# Reshaping a nanobody interface on a Butyrivibrio N-acetyltransferase

The surface this nanobody covers is mostly β-strand, with loops at its margins. It belongs to an N-acetyltransferase from an unclassified Butyrivibrio, and it mixes acidic side chains with exposed hydrophobic ones.

Target sequence, possibly one domain of the protein: MEADLEEKKENRIFLRRATMEDAEDLLRWRNDETTRANSFTKDVIDLDSHKKWLSKKLSQSDCHLFVMMDGDEKVGNIRVDVEGDVGEISYMIAPKKRGRGYGKKIIALVEKEMPAEVKTLIGLTLKDNKVSGRCFLANGYTASDAEDALCYSKGIN

Starting nanobody: EVQLVESGGGLVQPGRSLTLSCAASGFFSIFNEVGWYRQAPGKQRELVAAIRSGKANYADSVKGRFTISRDNAKNSIYLQMNSLRPEDTALYYCAAIVYGRRPVYYWGQGTQVTVSS

Numbering runs sequentially along each chain and follows no antibody scheme. Every structure here, and every gain, loss or unchanged result, is computed rather than measured. Each mutant is built on and compared with the current lead, initially the starting nanobody.

## 1. N32S

N32S, in CDR1, leaves predicted affinity about the same. The binder's Asn32 only grazes target Glu83, and serine does likewise, so one small neutral side chain seems as good as the other. The starting design remains the current lead.

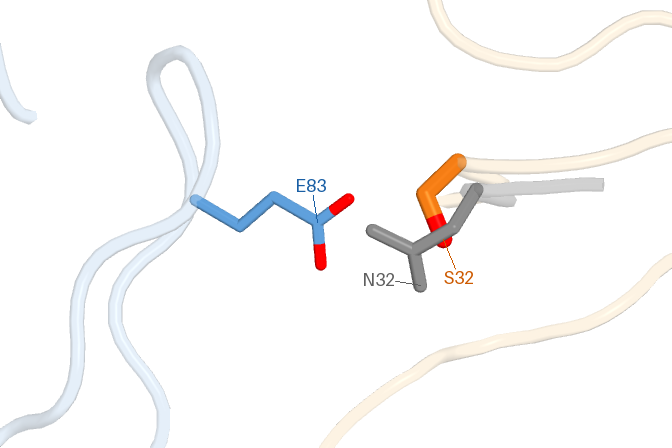
N32S beside target Glu83, with the old side chain gray, the new one orange and the target in blue. Dashes in these pictures mark polar contacts in a single prediction; the text goes by what most predictions agree on, which may be fewer bonds.

## 2. G100T

G100T, in CDR3, is predicted to weaken binding. Gly100 lies at the fringe of target Glu88 and Leu124, and the threonine mutant cannot be placed reliably. A β-branched residue restricts the backbone, which may not suit the loop as it stands. Glycine stays.

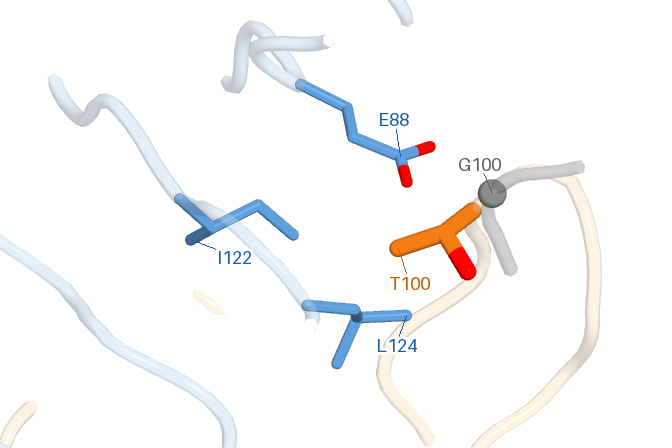
G100T with target Glu88, Ile122 and Leu124.

## 3. Y105L

Predicted affinity is lower with Y105L, also in CDR3, and it is dropped. Tyr105 forms a backbone-to-backbone hydrogen bond with target Glu147. Leucine could in principle do the same, yet no dependable arrangement emerges, so perhaps the ring helps position this stretch of backbone.

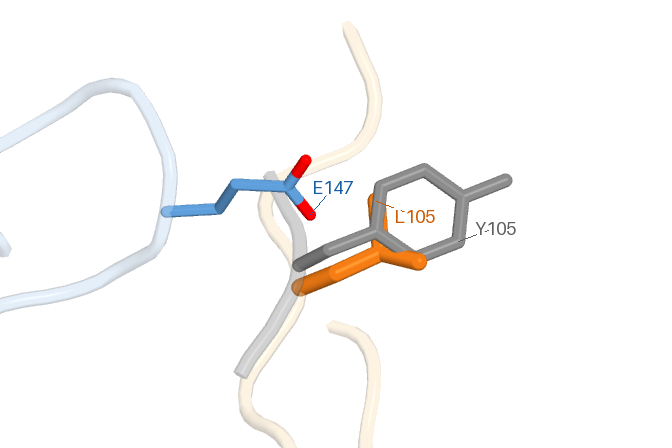
Y105L with target Glu147.

## 4. F27M+Y105I+Y106A

Together, F27M+Y105I+Y106A are predicted to impair binding, and none is kept. In the current lead, CDR1's Phe27 rests on target Thr142 and Ser153, and Tyr105 bonds to the backbone of target Glu147. Tyr106 hydrogen-bonds to target Ser144 and lies along Ser144, Asp145 and Ala146. With these aromatic rings gone the binding mode is uncertain, and no single replacement can be blamed.

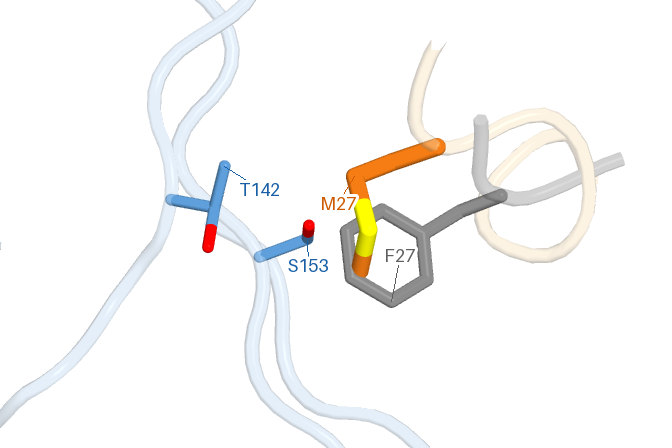
F27M with target Thr142 and Ser153.

## 5. N32R

N32R is predicted to strengthen binding. Where asparagine hardly reached target Glu83, arginine packs against it and forms a salt bridge. The binder's Tyr99 also settles onto target Glu83 and Val86. Since serine made no difference, added reach and positive charge are the likely explanation. This mutant becomes the current lead.

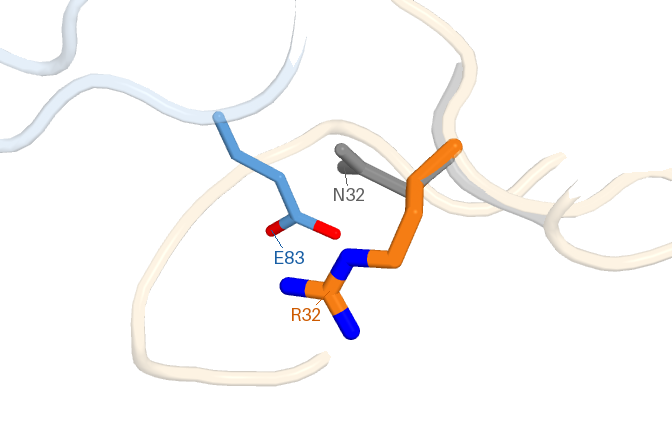
N32R with target Glu83.

## 6. G100L

With G100L, predicted affinity is much lower, and the replacement is set aside. Gly100 just brushes target Glu88, while the leucine mutant has no trustworthy placement. With its present neighbours, including the binder's bulky Tyr99, position 100 may have little room for a side chain.

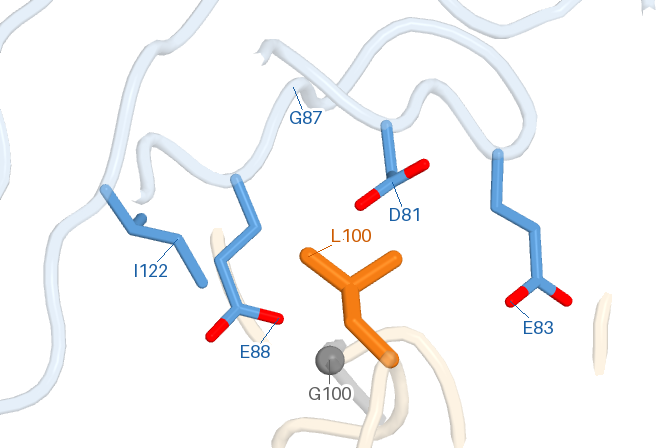
G100L with target Asp81, Glu83, Gly87, Glu88 and Ile122.

## 7. Y106T

Y106T, at the end of CDR3, is predicted to weaken binding greatly. Tyrosine supplies a hydrogen bond to target Ser144 and a broad face against Ser144 through Ala146. Threonine keeps a hydroxyl but is probably too short to cover that strand, though its contacts cannot be assigned. Tyr106 stays.

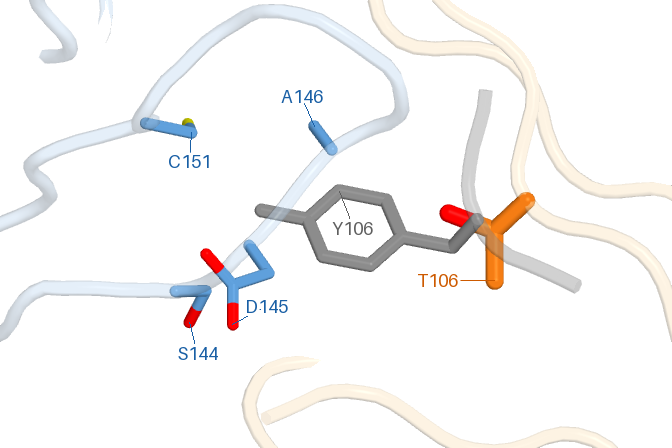
Y106T with target Ser144, Asp145, Ala146 and Cys151.

## 8. Y99T

Predicted affinity is essentially unchanged by Y99T in CDR3. Tyrosine's packing on target Glu83 and Val86 gives way to glancing contact with Glu83 and Glu88, and the binder's Arg101 loses its backbone hydrogen bond to Glu88. The ring apparently brings little net benefit. The current lead stands.

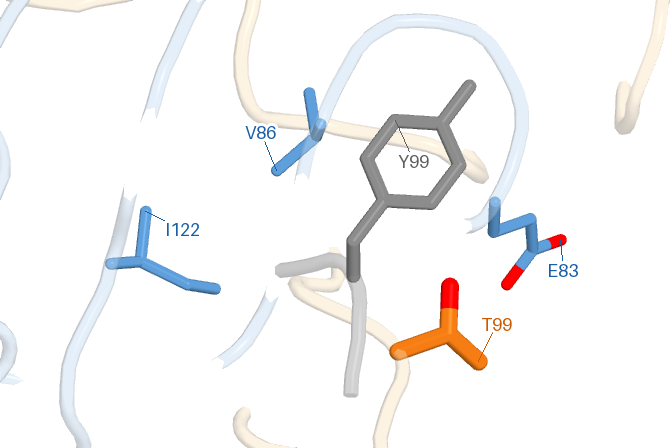
Y99T with target Glu83, Val86 and Ile122.

## 9. R32S+E33A+V98L

R32S+E33A+V98L is predicted to impair binding severely and is discarded. Ser32 gives up the salt bridge to target Glu83, position 33 makes no consistent contact either way, and Leu98 packs against target Ile122, which valine only skimmed.

The binder's Ile30 gains packing on target Val86 and Thr120, and Arg101 a hydrogen bond to target Ser90. However, Tyr99 comes off target Glu83 and Val86, and Val104 off target Ala149. Losing Arg32 plausibly contributes, but the replacements cannot be separated.

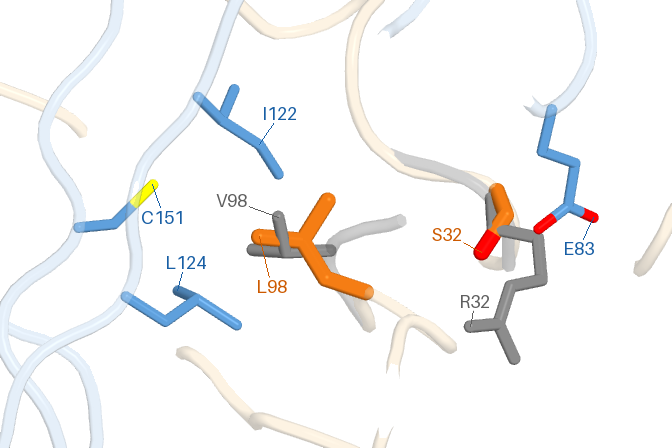
V98L and R32S with target Glu83, Ile122, Leu124 and Cys151.

## 10. G100K

G100K gives a far lower predicted affinity. Glycine sits at the edge of target Glu88, so a positive charge looks complementary, but the mutant finds no convincing orientation. Fitting a long side chain into this version of the loop may cost more than the charge returns. Glycine is retained.

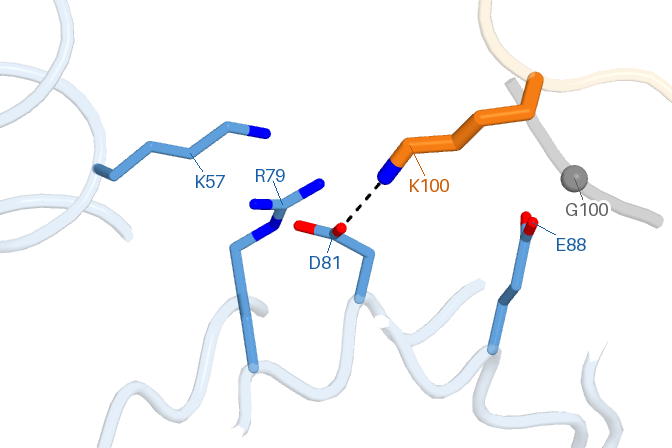
G100K with target Lys57, Arg79, Asp81 and Glu88.

## 11. R102W

The CDR3 replacement R102W is predicted to weaken binding and is not kept. Both side chains lean on target Phe40. The binder's Val98 gains packing on target Leu124, while Tyr99 loses target Glu83 and Val86, suggesting that the bulky indole shifts the loop unfavorably.

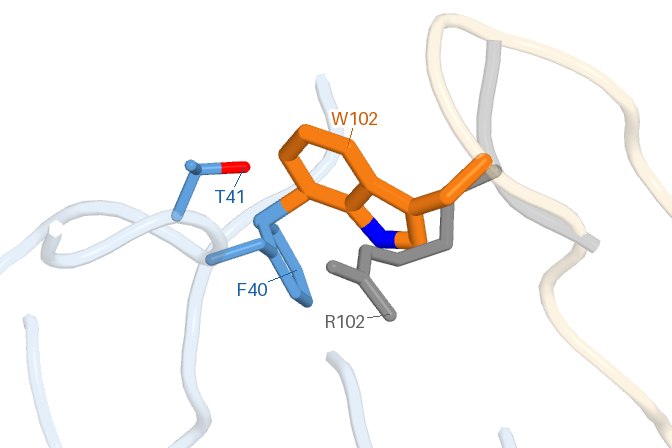
R102W with target Phe40 and Thr41.

## 12. S29P+R32D+G100F

For S29P+R32D+G100F, predicted affinity is much lower, and the current lead holds. Beforehand, Ser29 lightly touches target Val86 and Thr120, Arg32 pairs with target Glu83, and Gly100 grazes target Glu88. Afterward, the complex is too uncertain to read. Proline could distort CDR1, aspartate could repel Glu83, and phenylalanine could crowd CDR3.

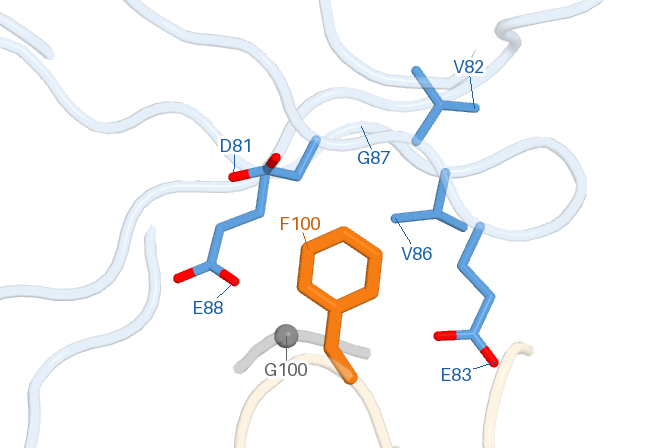
G100F with target Asp81, Val82, Glu83, Val86, Gly87 and Glu88.

## 13. Y99G

Y99G is predicted to improve binding. The ring's packing on target Glu83 and Val86 disappears, and glycine only skirts target Glu88, Ile122 and Leu124. Meanwhile the binder's Val98 packs against Leu124, and the backbone hydrogen bond to Glu88 passes from the binder's Arg101 to Gly100.

Because threonine was neutral here, removing the ring seems insufficient. Glycine's flexibility or minimal size probably lets the loop reseat. Y99G joins N32R in the current lead.

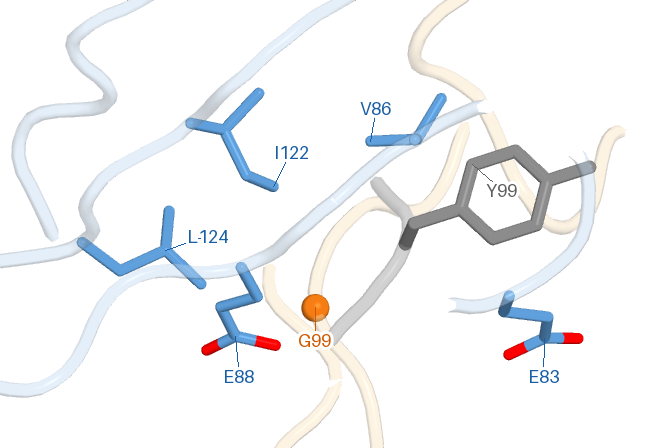
Y99G with target Glu83, Val86, Glu88, Ile122 and Leu124.

## 14. Y106R

Y106R is predicted to impair binding sharply. Tyrosine's hydrogen bond and packing along target Ser144 to Ala146 give way to an ill-defined complex. Although target Asp145 is nearby, length and positive charge do not substitute. As with threonine, the missing ring is the likely problem, and Tyr106 stays.

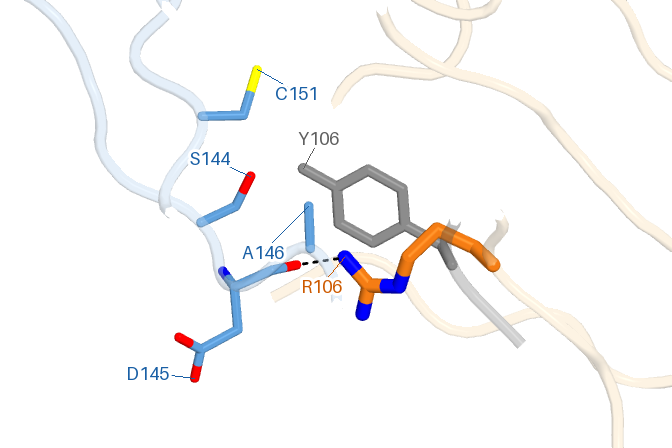
Y106R with target Ser144, Asp145, Ala146 and Cys151.

## 15. F27V+G100L+R102N

Predicted affinity is higher with F27V+G100L+R102N, and all three enter the current lead. Val27 gives up phenylalanine's packing on target Thr142 and only brushes Ser153. Leu100 keeps the backbone hydrogen bond to target Glu88 and adds packing on Asp81 and Glu83. Asn102 rests on target Phe40, as arginine did.

G100L alone was strongly unfavorable beside Tyr99. Gly99 may now give leucine the freedom it needs, but the accompanying replacements could also matter, so none takes sole credit.

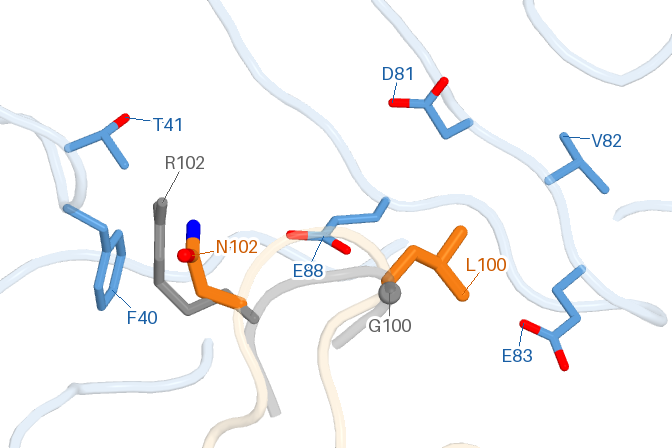
G100L and R102N with target Phe40, Thr41, Asp81, Val82, Glu83 and Glu88.

## 16. L100P

L100P lowers predicted affinity. Proline packs against target Glu83 and Glu88, and the binder's Arg32 regains packing on Glu83, but the contact with target Asp81 and the backbone hydrogen bond to Glu88 are lost. Proline has no amide hydrogen to donate and stiffens the loop, either of which could explain the result. Leu100 stays.

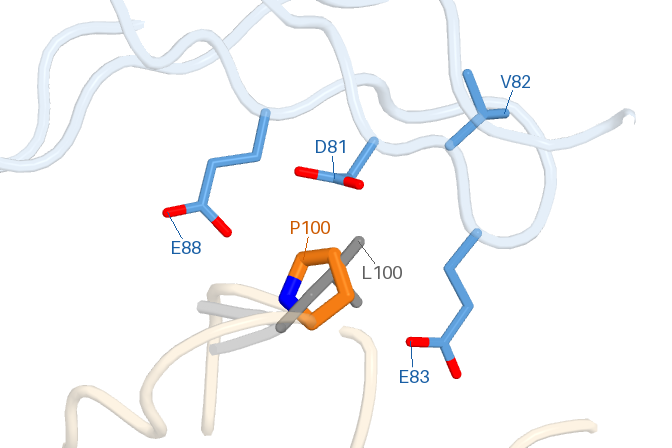
L100P with target Asp81, Val82, Glu83 and Glu88.

## The resulting design

The best design is mutant 15, carrying F27V+N32R+Y99G+G100L+R102N. Its predicted affinity is far higher than the starting nanobody's, and its interface is modelled with moderate confidence.

Final sequence: EVQLVESGGGLVQPGRSLTLSCAASGVFSIFREVGWYRQAPGKQRELVAAIRSGKANYADSVKGRFTISRDNAKNSIYLQMNSLRPEDTALYYCAAIVGLRNPVYYWGQGTQVTVSS

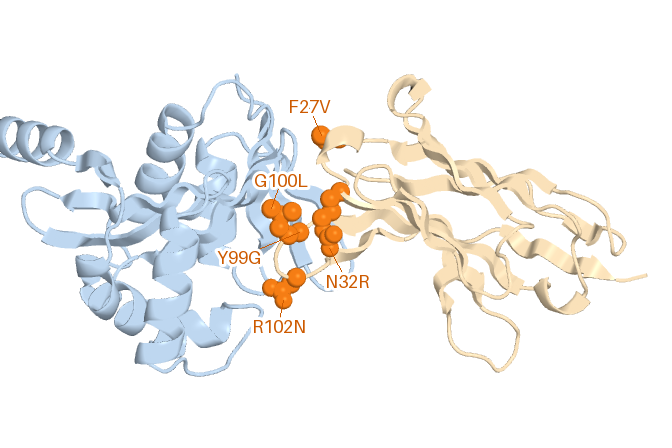
The whole final complex, with the target pale blue, the binder pale orange and side chains that differ from the start as orange spheres.

## What this target wants from a binder

The predictions favor a CDR3 that lies closely along the target's strands. Tyrosine is preferred at binder position 106, against target Ser144 to Ala146, while Tyr105's backbone and framework Trp107 hold target Glu147. Aliphatic side chains cover the hydrophobic surface: Ile30 on target Thr120 and Ile122, Val98 on target Leu124, and Val104 on target Phe40, Leu124 and Ala149.

At the acidic patch, the models favor well-placed positive and polar groups. The binder's Arg101 forms salt bridges with target Asp81 and Glu88, despite the target's nearby Arg79. Arginine at binder position 32 helps when introduced, although in the final complex target Glu83 pairs instead with CDR2's Arg52 and hydrogen-bonds to its Ser53.

The best-ranked loop combines glycine at 99 with leucine at 100, whose backbone bonds to target Glu88. The predictions argue against threonine or arginine at 106, leucine at 105, tryptophan at 102 and proline at 100, and against enlarging position 100 while tyrosine occupies 99.